# A minibinder against 3-demethylubiquinone-9 3-methyltransferase

A lone tryptophan marks one side of this binding site, with polar residues around it and a helical surface of methionines, leucines and small side chains nearby. The site belongs to 3-demethylubiquinone-9 3-methyltransferase from Nitratireductor, and the sequence used here may be one domain of that protein.

Target sequence: MKSAPFIWFDRDMEEALRFYVSLFEDAHIDFLNDQPMPPGTPPEQRVRFGGFTLQGQQYLALQAQTDEALNHRFSIMVSCDTQPEIDRLWDALGEGGVFEQCGWVRDRWGLSWQIVPRRLFDLMNSDDLSVVARVGQAMLGMARLEIAKLEAAARD

Starting 65-residue binder: MSEETRELLTRLLEAAKKSGNIEDARKVLAEDKSSSPPARQFFYLMIPNAGNPERLAEVLEIMLE

Co-folded model of the target and the binder:
């Protein structure tokens, strides 16, 4: 038995999936299938079903018309080891989307991502509350997270 | 930080100082409609880690400096 996140895209699911798998070295599209539709169905009403894998995590996806929007109650967190990894993912995911705050970015299909340094978890788990406070203050002033600034806040 | 986030921090600090119950800070956060969802998520994660209202107030005071 296996579980997977199931993401509903209102448009352009294949483009989104190809984009996501391009961002990670160990990622791929598992499958893409068109659902049977009545003759004469407009292209924008097409229903598609897909699956993709990012870094060993499987996802399922549906493309179908909807007025429901993705929101901040679901996001994909990417824990990065280096600033170049953060910068690359941040810039790529936010293109055509929305750069938010605290490492949050919403892509052009409305999916939310948190691009965070792995180091952040160590800093926020400090027994020294002043470290936690200073790192938190620094985070609240950032959109894209900068490891060097978080480390500096922790020392000061 | 944004003016909205600073106002939320101030209200959280007031709640932490007024009561001996960290739950009042959570109520302030749950009722906030002005701060961004990313900022609200950060505060939800931080409040339990402070452990008690006095420690929470200490953290919030530092963040407002």
């Amino acid at each position: 038995m296996k579980s997977a996140p199931f993401i509903w895209f209102d448009r352009d699911m294949e483009e989104a999936l190809r984009f996501y798998v391009s961002l990670f070295e160990d990622a791929h599209i598992d499958f893409l299938n068109d659902q049977p539709m009545p003759p004469g169905t407009p292209p924008e009403q097409r229903v598609r079903f897909g699956g993709f894998t990012l870094q060993g995590q499987q996802y399922l996806a549906l493309q179908a018309q909807t007025d429901e929007a993705l929101n901040h109650r679901f996001s994909i967190m990417v824990s990065c080891d280096t600033q170049p990894e953060i910068d690359r993912l941040w810039d790529a995911l936010g293109e055509g989307g929305v750069f938010e705050q605290c490492g949050w970015v919403r892509d052009r299909w409305g999916l939310s991502w948190q691009i965070v340094p792995r180091r952040l978890f160590d800093l926020m788990n400090s027994d020294d509350l002043s470290v936690v406070a200073r790192v938190g203050q620094a985070m609240l002033g950032m959109a894209r997270l900068e490891i060097a600034k978080l480390e500096a806040a922790a020392r000061d | 930080m944004s003016e909205e986030t600073r106002e939320l921090l101030t209200r959280l600090l007031e709640a932490a100082k007024k009561s001996g119950n960290i739950e009042d800070a959570r109520k302030v956060l749950a009722e906030d409609k002005s701060s961004s969802p990313p900022a609200r998520q950060f505060f939800y994660l931080m409040i339990p880690n402070a452990g008690n209202p006095e420690r929470l107030a200490e953290v919030l005071e530092i963040m407002l400096e």

Every structure here is computed, and every verdict on binding comes from a prediction of the interface, with nothing measured.

The binder's third helix runs from the target's H72, Q101 and W104 across to M124, G136, M139 and L140. Its fourth helix follows the target from L129 to Q137. Residues numbered up to 65 below are the binder's, and higher numbers are the target's. Each trial modifies the current lead, the best design so far, and is compared with it.

## Trial 1: Q41Y, M63W and E65D

With Q41Y, M63W and E65D, interaction with the target is predicted to be strongly disfavoured. In the starting design, Q41 rests against the target's W104, M63 lies across A133, G136 and Q137, and the terminal E65 only grazes Q137. The variant cannot be placed reliably on the target. Either new aromatic ring might crowd the interface, but their effects cannot be separated. The starting design remains the current lead.

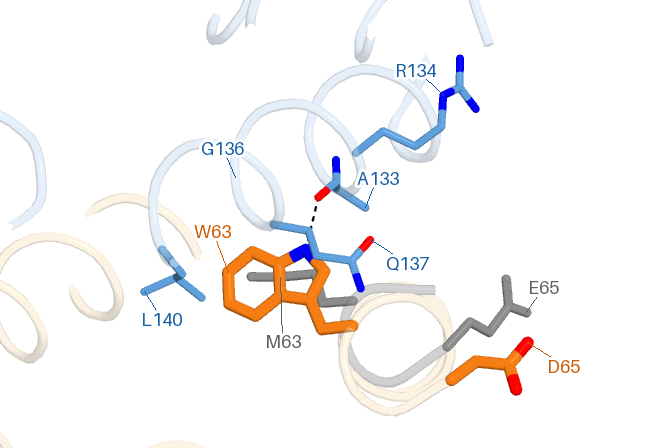
M63W and E65D beside the target's A133, G136 and Q137, with old side chains gray, new ones orange and target residues blue. These views use one predicted model apiece and draw its polar contacts as dashes; the text follows the consensus of the predictions, so the two can differ.

## Trial 2: M63L

M63L destabilizes the modelled complex and is not kept. Leucine, on the fourth helix, meets the same A133, G136 and Q137 and preserves the backbone hydrogen bond to Q137. The binder's I62 even adds a backbone hydrogen bond of its own to Q137. These contacts do not explain the loss, though unbranched, flexible methionine may follow the surface more closely.

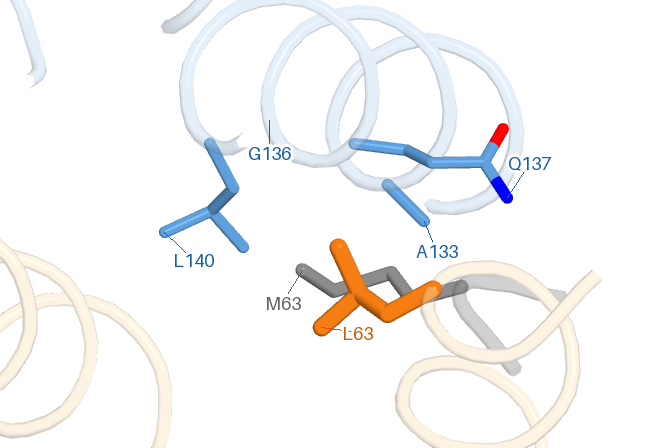
M63L with the target's A133, G136, Q137 and L140.

## Trial 3: P38R and M63R

Predicted affinity for the variant with P38R and M63R falls steeply, and both are discarded. P38, at the start of the third helix, nestles among the target's H72, Q101 and W104, while M63 covers a mostly nonpolar patch. With the arginines, no dependable binding arrangement emerges. A long, charged side chain may be hard to accommodate at either position.

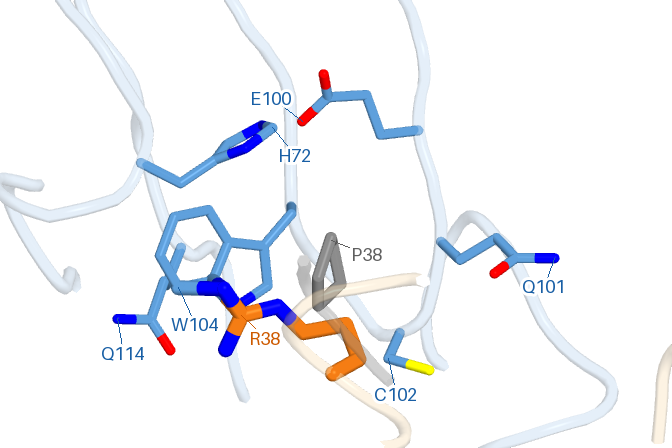
P38R with the target's H72, E100, Q101 and W104.

## Trial 4: P38L, R55Q, V59G and E65Q

Adding P38L, R55Q, V59G and E65Q should make binding weaker, so the current lead stands. L38 keeps proline's partners, and position 65 stays marginal. On the fourth helix, however, R55's contact with the target's L129 and V59's with L129 and A133 dwindle to a light touch. The binder's F43 also leaves L140. Glycine removes nonpolar surface and tends to loosen helices, making V59G a plausible but unproven contributor.

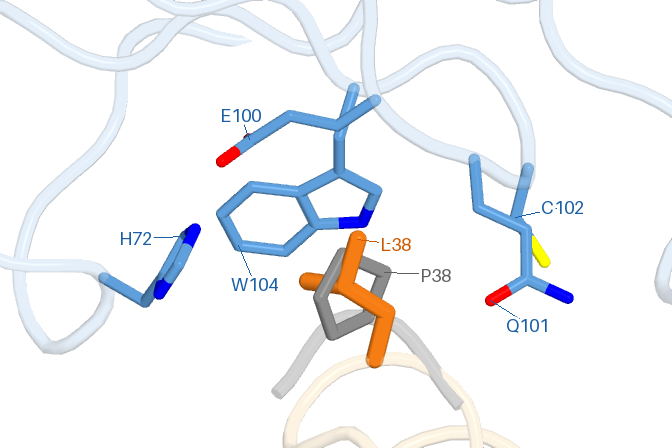
P38L with the target's H72, Q101 and W104.

## Trial 5: F42E

Under F42E, interaction with the target is computed to be disfavoured, and phenylalanine stays. From the third helix, F42 spans the target's M124, G136, M139 and L140. Glutamate retains only M139 of these and reaches C102, while the binder's M63 loses G136. Glycine has no side chain and leaves room for a ring to lie close. A carboxylate probably covers this nonpolar hollow poorly and is costly to strip of water.

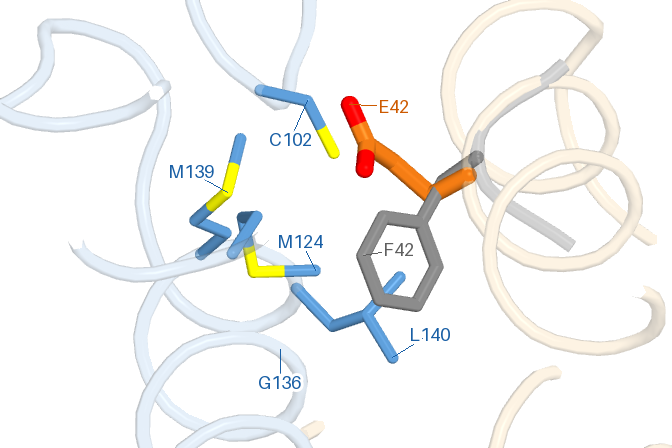
F42E with the target's C102, M124, G136, M139 and L140.

## Trial 6: S36E and V59I

S36E and V59I leave the predicted stability of the complex essentially unchanged, and neither is adopted. In the loop before the third helix, glutamate gives up serine's hydrogen bond to the target's Q101. I59 meets L129 and A133 just as valine does. The hydrogen bond appears dispensable, unless the larger isoleucine offsets its loss.

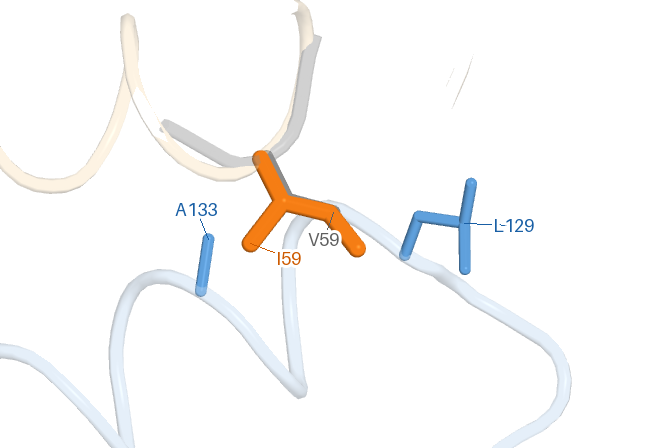
V59I with the target's L129 and A133.

## Trial 7: M1R, Q41R and E65K

Predicted affinity for the M1R, Q41R and E65K variant drops sharply, and the current lead is retained. M1 and E65, at the chain ends, only skim the target, whereas Q41 sits against W104. The variant has no trustworthy placement. Arginine can stack on tryptophan, but its length may be awkward here, and the added positive charge could also matter.

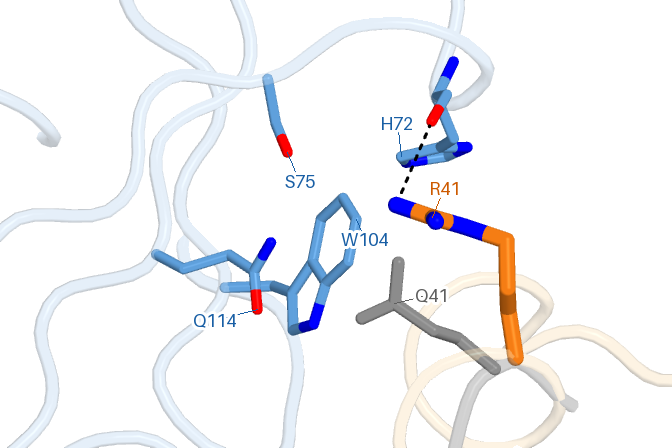
Q41R with the target's H72, W104 and Q114.

## Trial 8: M63H

Adding M63H should make binding much weaker, and it is set aside. This change alone replaces methionine's fit over the target's A133, G136 and Q137 with a complex that cannot be modelled with confidence. A rigid, polar ring seems ill suited to the patch. Since leucine also falls short, both shape and nonpolar character probably count.

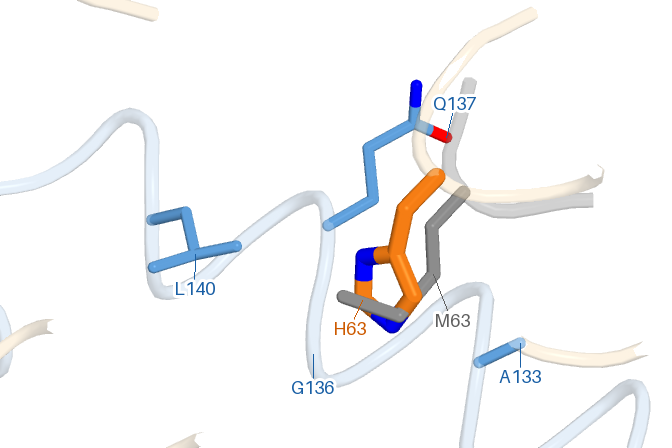
M63H with the target's A133, G136, Q137 and L140.

## Trial 9: M1E, R55P, I62V and M63V

With M1E, R55P, I62V and M63V, the predicted interaction is heavily disfavoured, and none is carried forward. Three changes fall on the fourth helix, where R55 meets the target's L129, I62 meets S130 and A133, and M63 extends to Q137. No convincing complex results. Proline may disturb the helix and the valines shorten its reach, but no single cause is isolated.

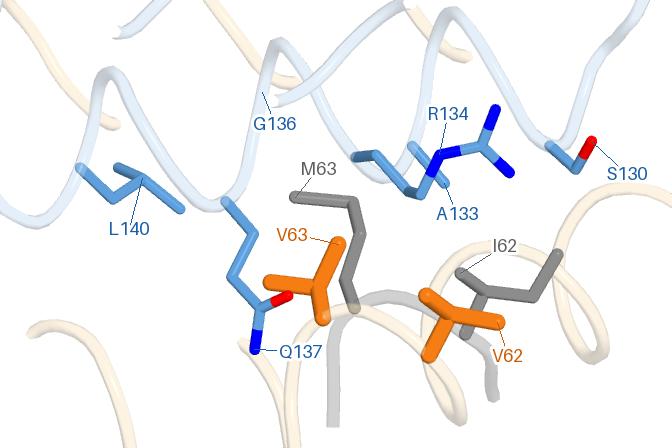
M63V and I62V with the target's S130, A133, G136 and Q137.

## Trial 10: A39V, Q41H and M46L

A39V, Q41H and M46L stabilize the modelled complex, and this variant becomes the current lead. All lie on the third helix. V39 makes firm contact with the target's L140, which alanine only brushes. H41 takes over glutamine's place against W104, and L46 edges toward M124 and V132, where methionine has no lasting contact. The binder's P38 also gains E100, and M63 gains L140. Fuller nonpolar coverage may explain the gain, though the credit belongs to the set.

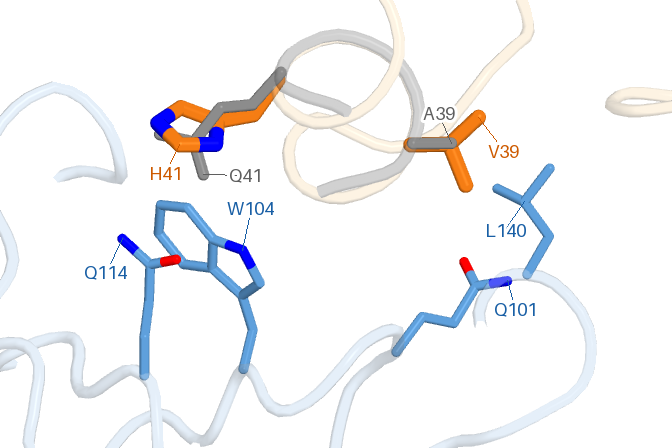
Q41H and A39V with the target's Q101, W104 and L140.

## Trial 11: A50L

Predicted affinity for the A50L variant goes up, and it becomes the current lead. Alanine, late in the third helix, makes no consistent target contact, and leucine only just reaches L129. The binder's E58 now settles against L129 too, while the recent P38–E100 and M63–L140 contacts lapse. Leucine may help by enclosing L129 or by adjusting how the binder's helices sit together.

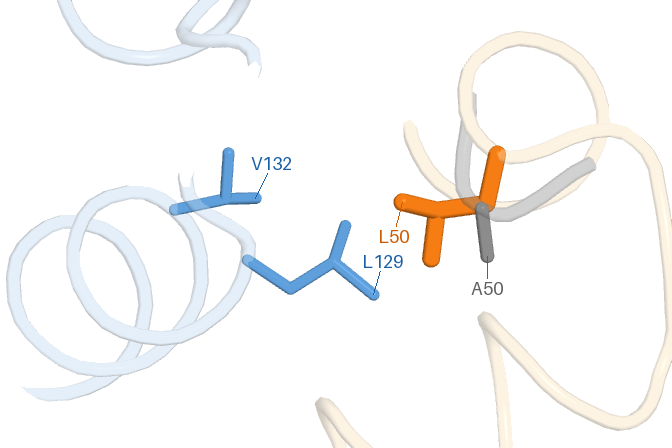
A50L with the target's L129 and V132.

## Trial 12: H41N

Adding H41N should make binding no different to speak of, so histidine stays. Asparagine lies against the target's W104 as histidine does. An aromatic ring therefore seems unnecessary here, since a small, flat amide serves about as well against the tryptophan.

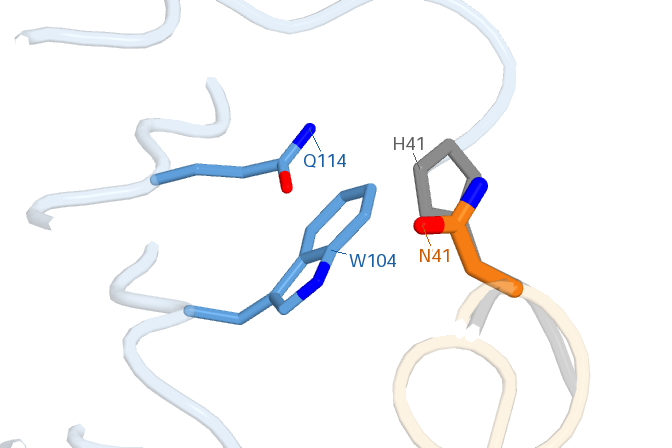
H41N with the target's W104 and Q114.

## Trial 13: P37N, F42L and I62L

Under P37N, F42L and I62L, interaction with the target is expected to be strongly disfavoured, and the current lead holds. N37 loses proline's contact with the target's H72, L42 no longer reaches M124, and L62 adds L129 to S130 and A133. The binder's P38 trades H72 and W104 for L140, and S36 loses its hydrogen bond to Q101. Although L46 gains M124 and V59 gains V132, the start of the third helix appears to slip from its seat, which may be the main cost.

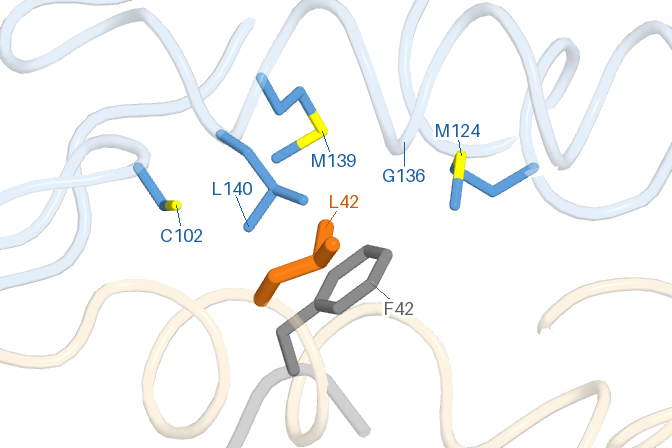
F42L with the target's M124, G136, M139 and L140.

## Trial 14: D24S, L29V, N52T and E58Y

D24S, L29V, N52T and E58Y stabilize the predicted complex, and all four enter the current lead. Positions 24 and 29 in the second helix and 52 in a loop stay clear of the target. Only position 58, on the fourth helix, touches it, meeting L129 both before and after. A tyrosine ring should be a better neighbour for leucine than a charged glutamate, but the other changes may contribute through the binder's fold.

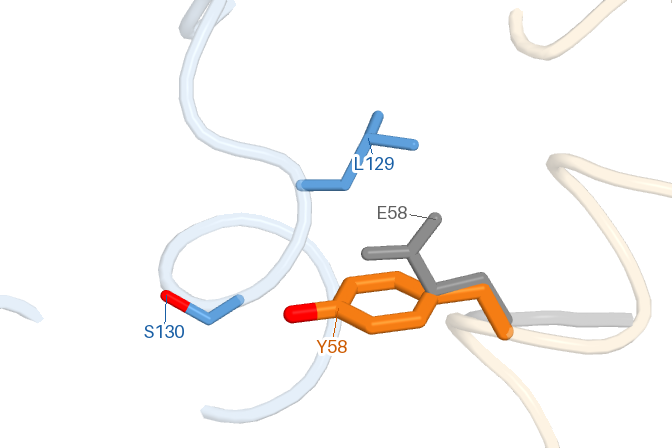
E58Y with the target's L129 and S130.

## Trial 15: R55F and I62Y

Predicted affinity for the variant with R55F and I62Y goes down a long way, and neither is kept. F55 maintains arginine's contact with the target's L129. Y62 keeps A133 but exchanges S130 for R134, and the binder's V59 loses L129. The added bulk may push the fourth helix out of its close fit, though either ring could be responsible.

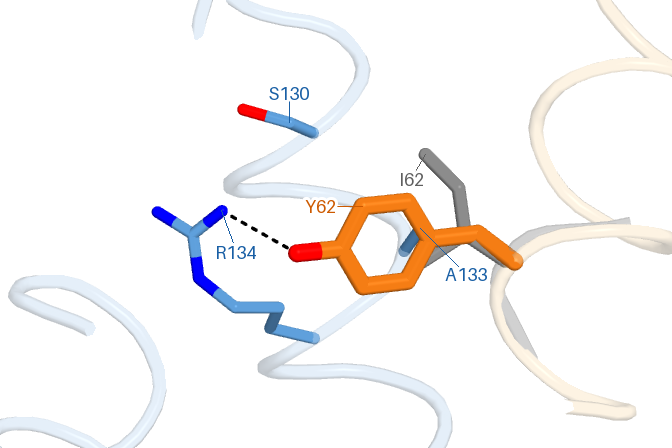
I62Y with the target's S130, A133 and R134.

## Trial 16: F43T, L46I, Y58W and I62F

Adding F43T, L46I, Y58W and I62F should make binding far weaker, leaving the current lead in place. I46 firms up contact with the target's M124, and W58 adds S130 to L129. However, T43 loses phenylalanine's hold on L140, and F62 shifts from S130 toward R134 as tyrosine does. Less cover for L140 and a ring at position 62 are both plausible liabilities.

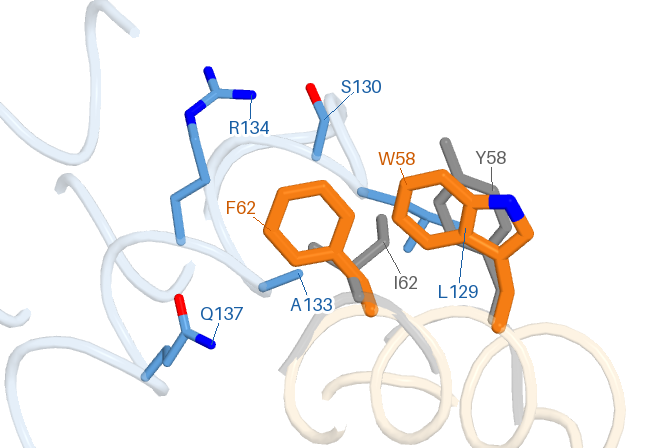
I62F and Y58W with the target's L129, S130, A133 and R134.

## Trial 17: S36Y, F42Y, F43I and V59I

With S36Y, F42Y, F43I and V59I, the computed interaction is greatly disfavoured, and the set is dropped. Y36 lies against the target's E100 and Q101, moving its hydrogen bond to E100, while the binder's P38 loses Q101. Y42 keeps phenylalanine's partners but brings a hydroxyl into nonpolar surroundings. I43 loses L140, although M63 gains it, and I59 adds V132. Because V59I is tolerated alongside S36E, suspicion falls mainly on the other three changes.

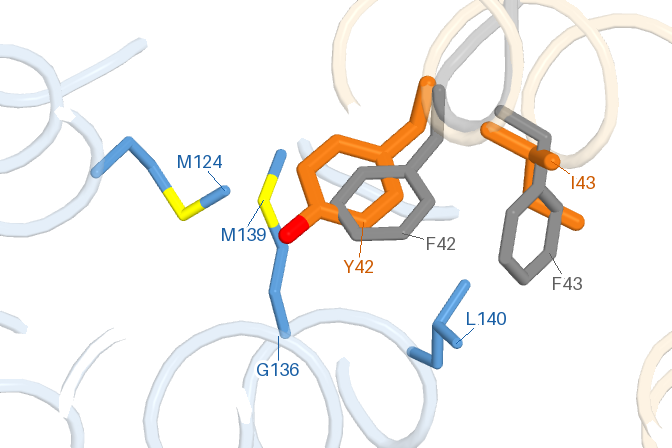
F42Y and F43I with the target's M124, G136, M139 and L140.

## Trial 18: E4D, E7K, S34N and I62E

E4D, E7K, S34N and I62E leave the modelled complex about as stable as before, and are not adopted. The first three, in the first helix and a loop, have no regular target contact. E62 keeps isoleucine's partners S130 and A133, and adds a hydrogen bond to S130 and a salt bridge with R134. The binder's Y58 also hydrogen bonds to S130, and V59 reaches V132. The new polar bonds may only repay the cost of shedding water from the carboxylate.

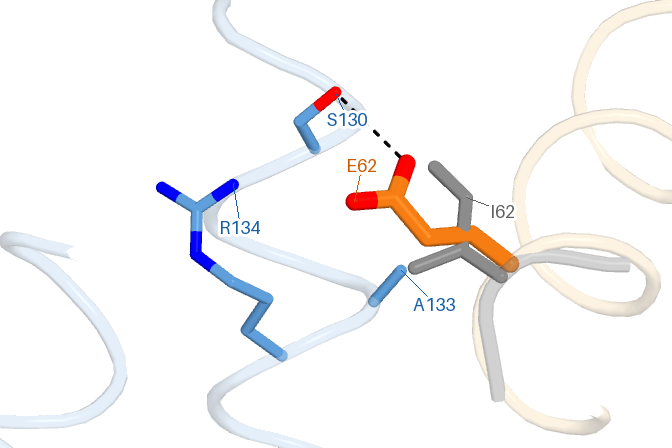
I62E with the target's S130, A133 and R134.

## Trial 19: S35V and P48V

Predicted affinity for the variant with S35V and P48V rises, making it the current lead. Neither position has a sustained target contact before or after, and the only addition is between the binder's V39 and the target's Q101. The contacts explain little. Removing a proline from within the third helix may regularize it, or V35 may steady the preceding loop.

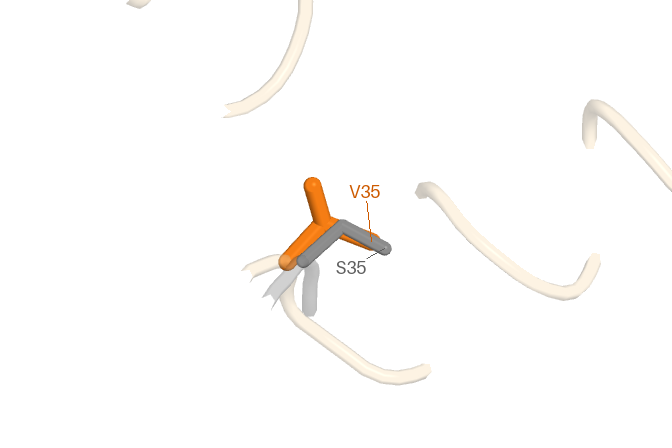
S35V, with no target residue near enough to be drawn.

## The final design

The design from trial 19 is the best overall, and is predicted to bind far better than the start. It carries D24S, L29V, S35V, A39V, Q41H, M46L, P48V, A50L, N52T and E58Y.

Final sequence: MSEETRELLTRLLEAAKKSGNIESARKVVAEDKSVSPPVRHFFYLLIVNLGTPERLAYVLEIMLE

Its interface is modelled with confidence and includes a hydrogen bond from the binder's N49 to the backbone of the target's M124. F42 now rests on G136, M139 and L140.

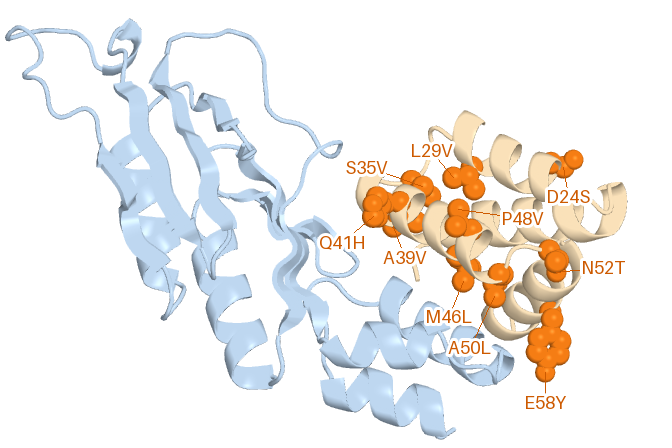
The whole final complex, with the target pale blue, the binder pale orange and side chains that differ from the start as orange spheres.

## What this target wants from a binder

The predictions favour a nonpolar centre, with binder F42 over the target's G136, M139 and L140, and methionine at 63 across A133, G136 and Q137. Single changes support both choices: glutamate at 42 and leucine or histidine at 63 all lower predicted affinity. F43 against L140 also looks worth keeping, although it is only replaced in combination.

Near the target's H72, Q101 and W104, the predictions favour retaining binder prolines 37 and 38, with a modest polar residue such as histidine or asparagine at 41. Around the target's L129 they favour nonpolar cover from leucine at 50, valine or isoleucine at 59 and probably tyrosine at 58, alongside R55. Position 62, beside S130 and R134, accepts isoleucine or glutamate.

On the weaker evidence of grouped changes, the things to avoid are aromatic rings at 62, long or bulky side chains at 41, and proline or glycine in the contact face of the fourth helix. Extra hydrogen bonds and salt bridges need not raise predicted affinity, while changes away from the interface can, possibly by supporting the helices that carry it.